User: A cysteine sits amid aromatic and aliphatic side chains at this site on a PD-(D/E)XK nuclease domain-containing protein from Coprobacillaceae. What does a binder need here?

Target: GNVINAIDYLSDVLENSISYYDNYESFYHGFMIGFLKADGYEVKSNRESGKGRFDIALIPARKTKTCIVIECKHSFHEDDLIEDSQKAAKQIERNDYLKSFESKGYRQVLGYGISFYKKQCYVTKV

Starting 63-residue minibinder: MEETEEERRRKEQLEEELAQLKMQKKLLEIMKKDINEDDPAIDEMKKKVENYEKYYEERKKKQ

Computed backbone of the complex, before any changes:
């Protein structure tokens, strides 16, 4: 697809969403999914509305490629960014996401815990 | 001149969208290094983010 068409589509979706009580979680979740879609990868995601977190899995069609698991947390303060990214990475470990994909035959599975607050973010590798 | 509430909200939303794009670009750069192999899909994702970032920066200049 044309880059301009993709931008117009995303802008229309955002503008048509009535959001006088914007949910940072929902905004970041939809925004990330929109840009992580690519040929040869399936995107699966889960979120708990109102919990300030969501997860995304990028699952390659070919098991010789890398599977990516992302856990995101919305921080309540700038000083919490590092700790929250570490908690998100630990959540991936506790849920056994990486082992689950490895047992399905994916050669490499990577995990990332991400925290964000306003215009800032922090990334912790699992 | 005073900004309307609507104008202020649009500026804030545009800045947040631009910050999100920069975060996604950083994430994709980290992922590419960690994967340590060529994957055209990752480059496709990075290109989309970069193109959208340019679009938003141009819109920001017009405000």
């Amino acid at each position: 697809g044309n880059v301009i068409n993709a931008i117009d589509y995303l802008s229309d979706v955002l503008e048509n969403s009535i959001s006088y009580y914007d949910n940072y979680e929902s905004f970041y979740h939809g925004f990330m999914i929109g840009f992580l879609k690519a040929d040869g990868y399936e995107v699966k995601s889960n979120r708990e509305s109102g919990k300030g977190r969501f997860d995304i899995a990028l699952i390659p069609a070919r098991k010789t490629k890398t599977c990516i698991v992302i856990e995101c947390k919305h921080s309540f303060h700038e000083d919490d960014l590092i700790e929250d990214s570490q908690k998100a990475a630990k959540q991936i470990e506790r849920n056994d996401y990486l082992k689950s994909f490895e047992s399905k035959g994916y050669r490499q599975v990577l995990g990332y815990g991400i925290s964000f607050y306003k215009k800032q973010c922090y990334v912790t590798k699992v | 001149m005073e900004e309307t509430e609507e104008e202020r909200r649009r500026k804030e939303q545009l800045e947040e969208e631009l910050a999100q794009l920069k975060m996604q670009k950083k994430l994709l750069e980290i992922m590419k290094k960690d994967i340590n192999e060529d994957d055209p899909a990752i480059d496709e994702m990075k290109k989309k983010v970069e193109n959208y970032e340019k679009y938003y920066e141009e819109r920001k200049k017009k405000q």

Advisor: All structures and binding effects here are computed, not measured. The binder's first helix runs past target Phe31, Cys121 and Tyr112; a loop leads into a second helix over target Phe35. Each trial alters the incumbent, the best binder so far.

User: In the binder, first-helix Met23 touches target Met32 and Cys121, and second-helix Ala41 touches target Tyr41. Is the M23H, A41G variant stronger than the start?

Advisor: Yes, predicted stronger, so both carry forward. His23 hydrogen-bonds to the target backbone at Lys118 and Gln120, while Gly41 makes little contact. The new bonds may explain the gain, though neither substitution is tested alone.

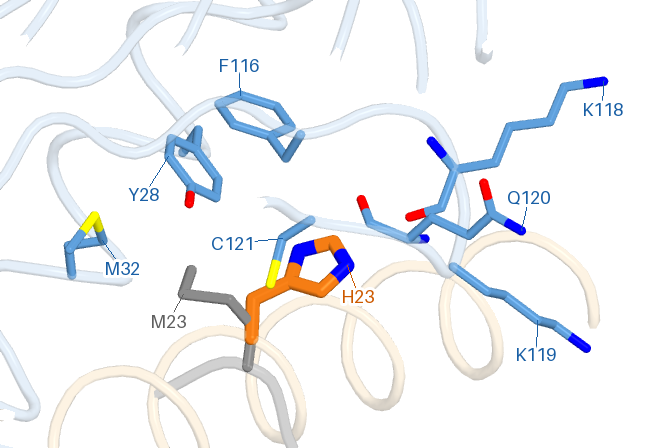
M23H near target Lys118, Gln120 and Cys121, with the old side chain gray, the new orange and target residues blue. Only one of the repeated predictions is pictured each time, with dashes for its possible hydrogen bonds; the description keeps to bonds found in a majority of the models.

User: Binder Glu16, Glu17, Gln24 and Glu44 touch target Tyr24, Phe27, Phe35 and Asp39, respectively. Is E16R, E17K, Q24L, E44Q predicted to bind more strongly?

Advisor: Yes, it appears to, and becomes the incumbent. Arg16 and Lys17 form salt bridges with target Glu15 and Asp8, Leu24 nestles among target Phe31, Met32, Phe35 and Leu36, and Gln44 removes a negative charge beside target Asp39. Charge matching and hydrophobic burial may both contribute.

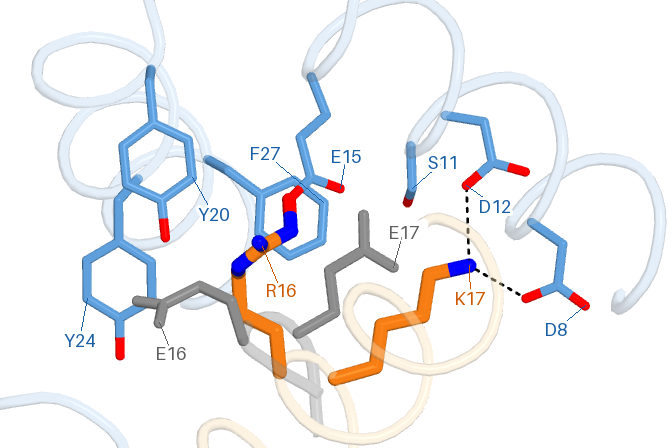
E17K and E16R near target Asp8, Glu15 and Tyr24.

User: Binder Arg16 and Arg59 pair with target Glu15 and Asp8; Gln20 and Leu24 touch target Phe31. Your call on R16L, Q20F, L24I, R59N: keep, cut or indifferent?

Advisor: Indifferent; predicted binding is flat, and the incumbent stays. Leu16 and Phe20 lie against target aromatics, perhaps offsetting the lost salt bridges.

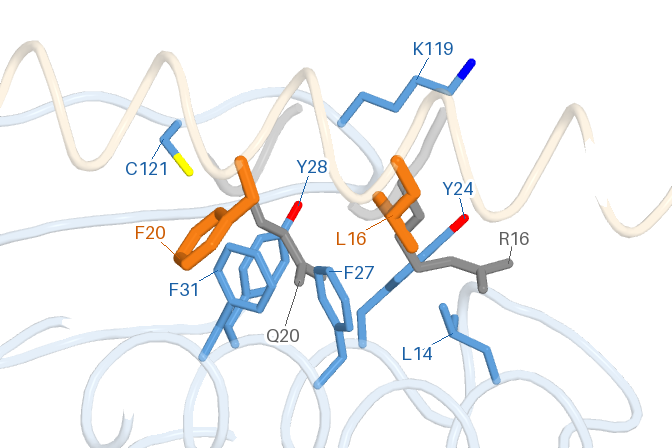
R16L and Q20F near target Tyr24, Phe27, Tyr28 and Phe31.

User: Binder loop residue Glu37 pairs with target Arg107, and Lys48 hydrogen-bonds to the target backbone at Gly34 and Lys37. Does E37D, K48V improve, impair or maintain binding?

Advisor: It is expected to impair binding greatly, with no reliable placement on the target. Valine cannot replace lysine's side-chain hydrogen bonds, a plausible cause.

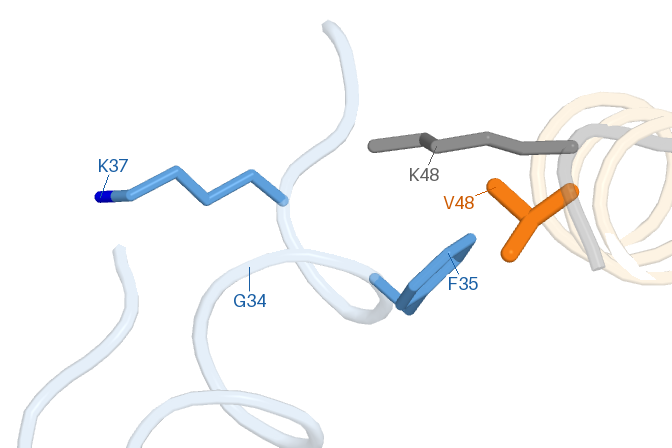
K48V overlaid on the incumbent's pose, near target Gly34, Phe35 and Lys37.

User: Binder His23 hydrogen-bonds to target Tyr28 and the Lys119 backbone, and Gln44 to the target's Asp39 backbone. What consequence does H23Y, Q44R have?

Advisor: Predicted binding becomes much weaker. Tyr23 still touches target Tyr28 and Cys121, but those bonds disappear at both positions. Tyrosine may be too long to bond as histidine does.

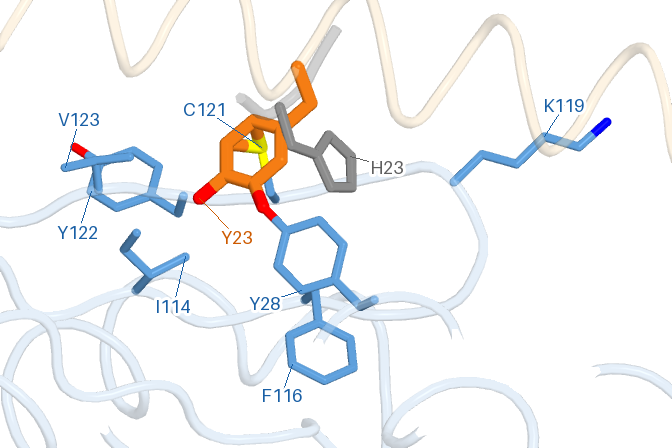
H23Y near target Tyr28, Lys119 and Cys121.

User: Binder Leu27 touches target Tyr112, and Met31 touches target Ile68 and Tyr112. Is L27Y, M31I stronger than the incumbent?

Advisor: Yes, predicted stronger, and both are kept. Tyr27 hydrogen-bonds to target Tyr28 and fits against Met32, Ile114, Cys121 and Val123, while binder Ile31 retains methionine's partners. A ring with a polar tip plausibly suits this pocket, though its effect is not isolated.

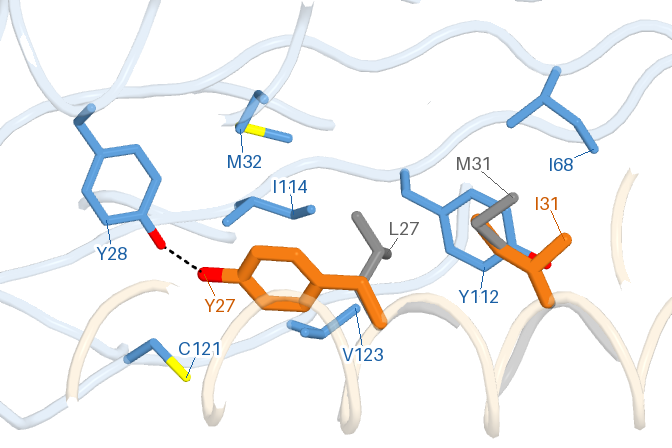
L27Y and M31I near target Tyr28, Ile68, Tyr112 and Ile114.

User: Binder Gln13 has no lasting contact, and Gln20 rests on target Tyr28 and Phe31. Is Q13E, Q20A predicted to bind more strongly?

Advisor: No, it is predicted to bind far more weakly. Ala20 keeps those neighbors and Glu13 stays free. Reduced burial and hydrogen bonds lost from binder Gln44 and Lys48 might matter, but the contacts poorly explain so large a drop.

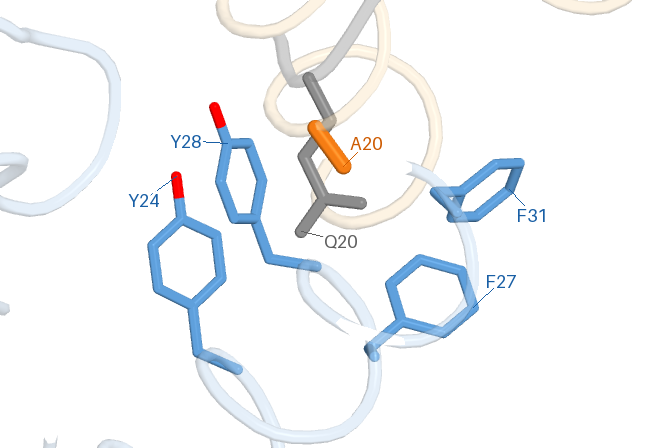
Q20A near target Tyr28 and Phe31.

User: Binder Arg16, Leu24, Tyr27 and Ile35 touch target Phe27, Phe35, Tyr28 and Thr66, respectively. Keep, cut or indifferent on R16L, L24A, Y27L, I35V?

Advisor: Cut; modelled binding worsens. Ala24 loses target Phe31 and Phe35, and Leu27 moves to target Ile70 and Tyr112 without a hydrogen bond. Smaller side chains probably underfill the interface.

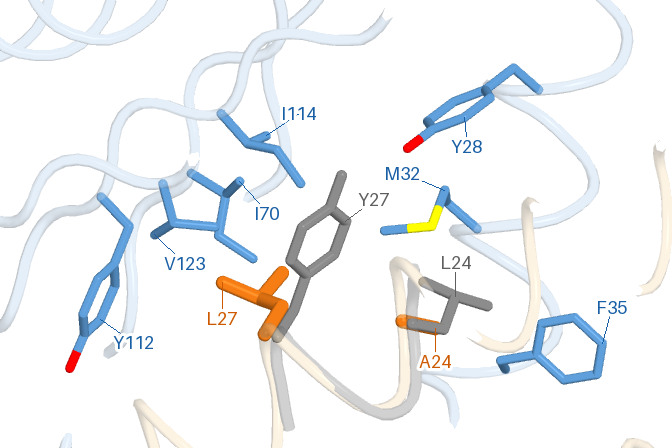
Y27L and L24A near target Tyr28, Met32 and Phe35.

User: Binder Gln20 and Leu21 touch target Phe31, His23 bonds to target Tyr28, and Met45 meets target Leu36 and Leu58. What is your estimate for Q20A, L21F, H23K, M45R?

Advisor: It likely impairs binding severely; the prediction finds no dependable complex. Placing arginine's charge among leucines and removing histidine's bonds could both hurt.

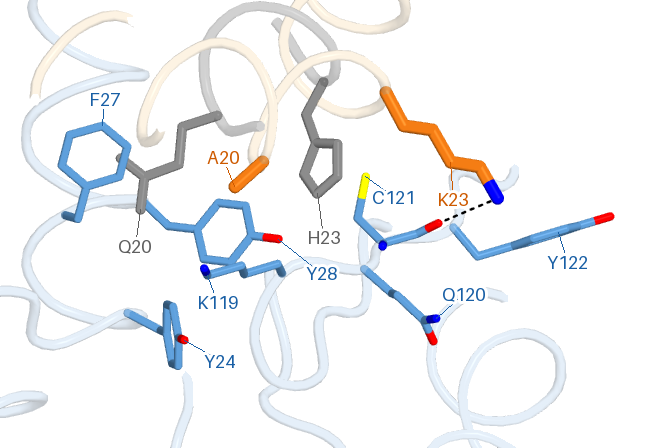
H23K and Q20A near target Tyr28, Lys119 and Cys121.

User: Binder Ala19 touches target Lys119, and Leu21 touches target Phe31 and Phe35. What does A19V, L21S do to binding?

Advisor: Predicted binding is essentially unchanged, so neither is adopted. Val19 keeps its partner and Ser21 only grazes target Phe31, suggesting that this leucine is dispensable.

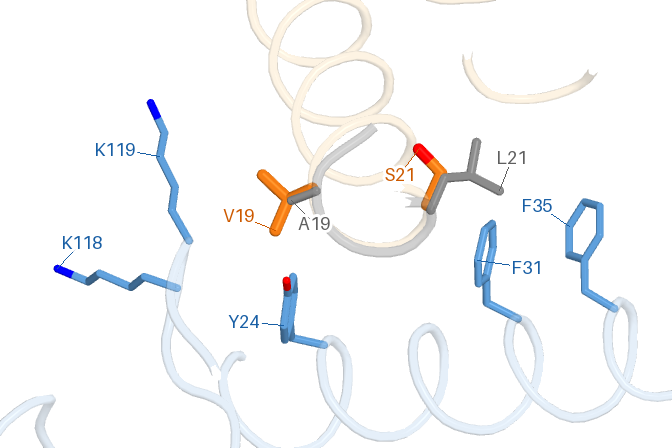
A19V and L21S near target Phe31, Phe35 and Lys119.

User: Binder Arg16 touches target Tyr24, Gln20 and Leu21 touch target Phe31, and Tyr27 bonds to target Tyr28. Does R16P, Q20W, L21S, Y27L beat the incumbent?

Advisor: No, it is predicted weaker. Trp20 gains a hydrogen bond to target Tyr24, but Pro16 disengages and Leu27 lacks tyrosine's bond. Proline may also disturb the helix.

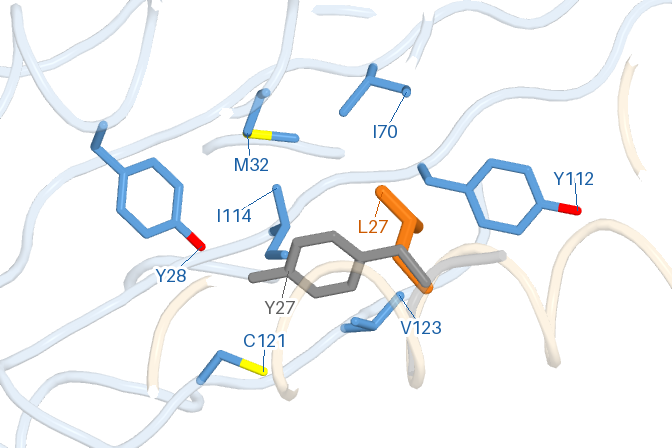
Y27L near target Tyr28, Ile70 and Tyr112.

User: Binder Ala19 touches target Lys119, while Asp34 hydrogen-bonds to target Tyr112 and pairs with Lys125. Is A19V, D34N predicted to bind more strongly?

Advisor: No, far more weakly, and no convincing complex is modelled. Since A19V is tolerated alongside L21S, suspicion falls on D34N, which removes the charge needed for the salt bridge.

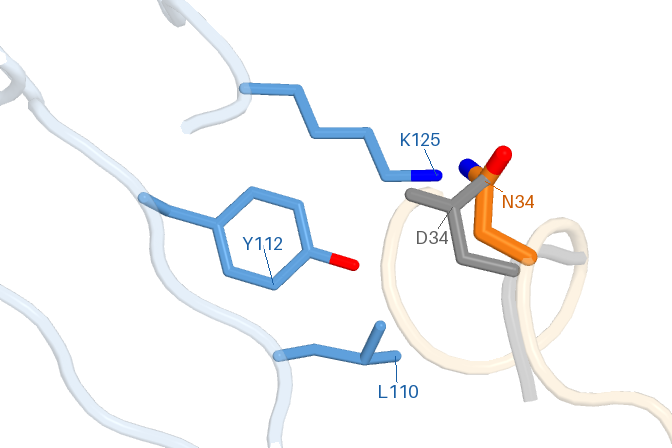
D34N overlaid on the incumbent's pose, near target Tyr112 and Lys125.

User: Binder His23 and Gln44 bond to target Tyr28 and Asp39, respectively; Leu28 and Met45 touch target Leu36. Your call on H23L, L28W, Q44Y, M45I?

Advisor: Cut; predicted binding worsens. Trp28 adds target Ile68, but Leu23 makes no hydrogen bonds, Tyr44 disengages, and Ile45 loses target Tyr41 and Leu58. Those losses apparently outweigh the gain.

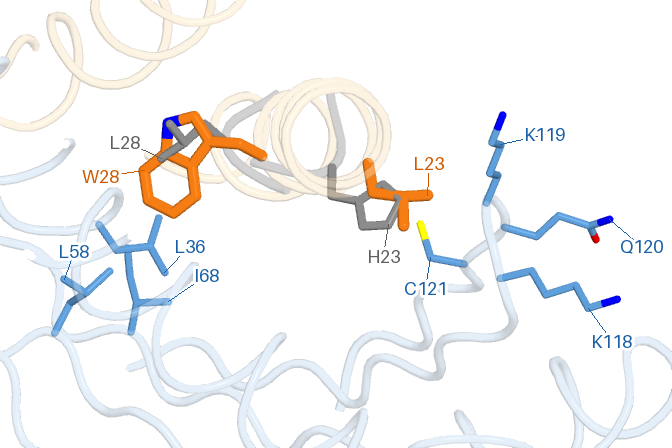
H23L and L28W near target Leu36, Ile68 and Cys121.

User: Binder Gln20 touches target Tyr28, Asp39 and Ile42 meet target Tyr41, and Val49 touches target Phe35. Does Q20M, D39M, I42V, V49L improve, impair or maintain binding?

Advisor: Severe impairment is expected, with the binder's position unresolved. Losing binder Asp39's hydrogen bond to target Tyr41 is one candidate cause.

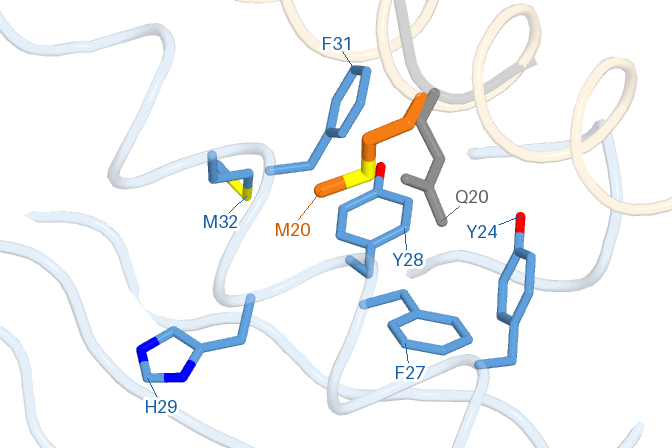
Q20M overlaid on the incumbent's pose, near target Tyr28 and Phe31.

User: Binder Lys17 and Gln20 touch target Phe31, His23 bonds to target Tyr28, and Ile31 touches target Ile68. What follows from K17I, Q20L, H23M, I31M?

Advisor: Computed binding becomes much weaker. Ile17, Leu20 and Met31 find hydrophobic partners, but Met23 retains only target Cys121. Nonpolar contact seems a poor replacement for histidine's bonds.

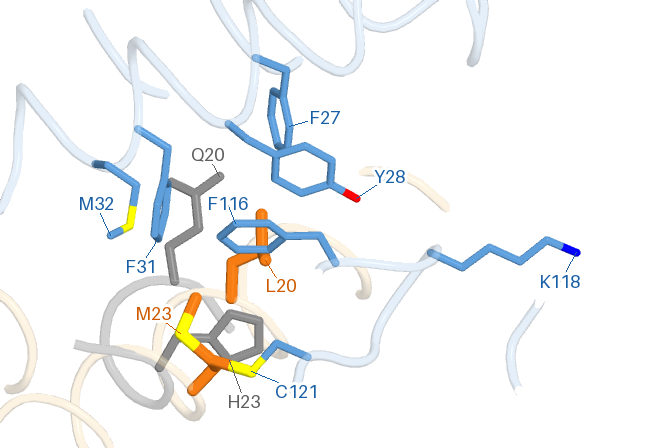
H23M and Q20L near target Tyr28, Phe31 and Cys121.

User: Binder His23 and Lys48 both hydrogen-bond to the target backbone. Is H23R, K48I stronger than the incumbent?

Advisor: No, it is predicted far weaker, without a trustworthy bound arrangement. Both helices may lose an anchor.

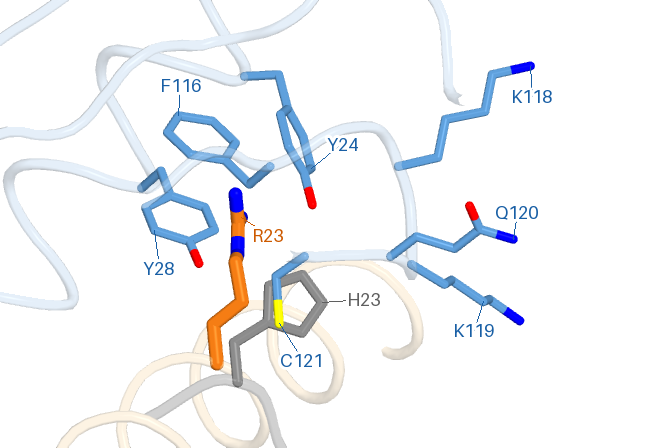
H23R overlaid on the incumbent's pose, near target Tyr28 and Lys119.

User: Binder Ile30 touches target Tyr112 and Val123, and Val49 touches target Phe35. Is I30L, V49K predicted to bind more strongly?

Advisor: No, much more weakly, and its modelled placement is uncertain. Lysine's charge may be unwelcome against phenylalanine, though leucine's different branching could also matter.

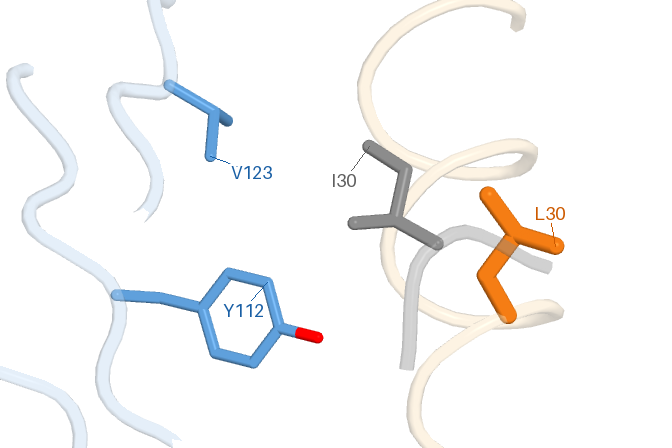
I30L near target Tyr112 and Val123.

User: In the binder's loop, Glu37 pairs with target Arg107 and Asp38 brushes target Lys65. Keep, cut or indifferent on E37Q, D38S?

Advisor: Indifferent; predicted binding is flat, and the incumbent stays. Gln37 and Ser38 only skim those partners. The salt bridge seems optional, which points toward K48V in the earlier E37D, K48V loss.

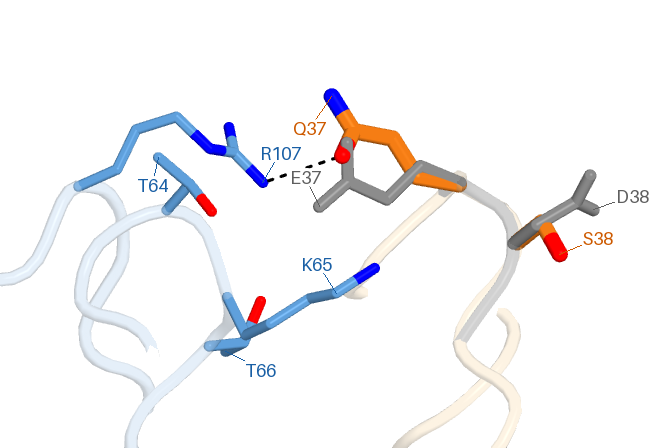
E37Q and D38S near target Lys65 and Arg107.

User: Binder Leu24, Tyr27 and Leu28 touch target Phe35, Tyr28 and Leu36, respectively, and Lys26 grazes target Cys121. Your estimate for L24P, K26F, Y27F, L28Y?

Advisor: It is predicted to impair binding greatly. The binder shifts, Pro24 keeps only target Phe31, and Phe27 finds hydrophobic partners but no hydrogen bond. A mid-helix proline may distort the binding face.

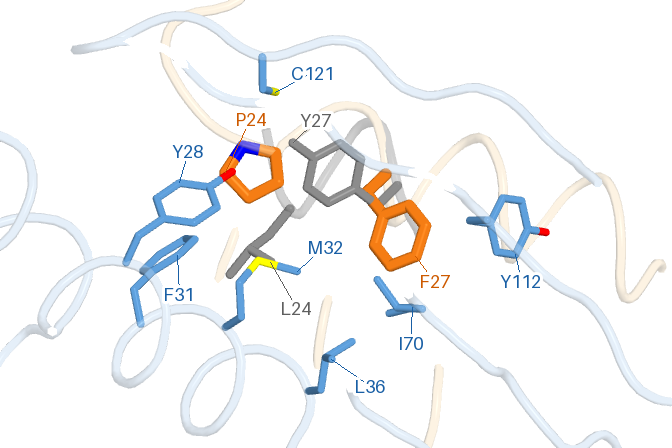
Y27F and L24P near target Tyr28, Phe31 and Tyr112.

User: Which design is best overall, and what does this target want?

Advisor: The best carries E16R, E17K, M23H, Q24L, L27Y, M31I, A41G and E44Q. It is predicted to bind far better than the start, with a confidently modelled interface.

Final sequence: MEETEEERRRKEQLERKLAQLKHLKKYLEIIKKDINEDDPGIDQMKKKVENYEKYYEERKKKQ

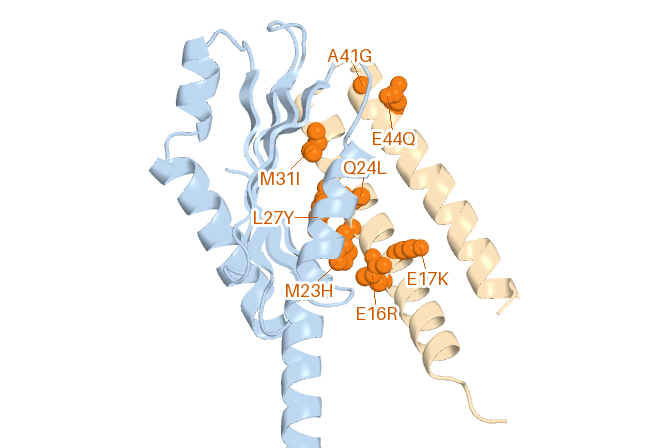
The final complex, with the target pale blue, the binder pale orange and side chains changed from the start as orange spheres.

The predictions favor a hydrophobic face held by well-placed polar anchors. On the binder's first helix, that means His23 and Tyr27 bonding to target Tyr28, a bulky aliphatic residue at 24, nonpolar side chains at 30 and 31, and Asp34 facing target Lys125. On the second, they favor Met45 and Val49 for packing and Lys48 for reaching the target backbone. Binder positions 19, 21, 37 and 38 appear more tolerant.

They disfavor replacing His23, shrinking positions 20, 24 or 27, neutralizing Asp34, charging positions 45 or 49, and putting proline in the first helix. Every trial combines substitutions, so these preferences for individual positions remain inferences.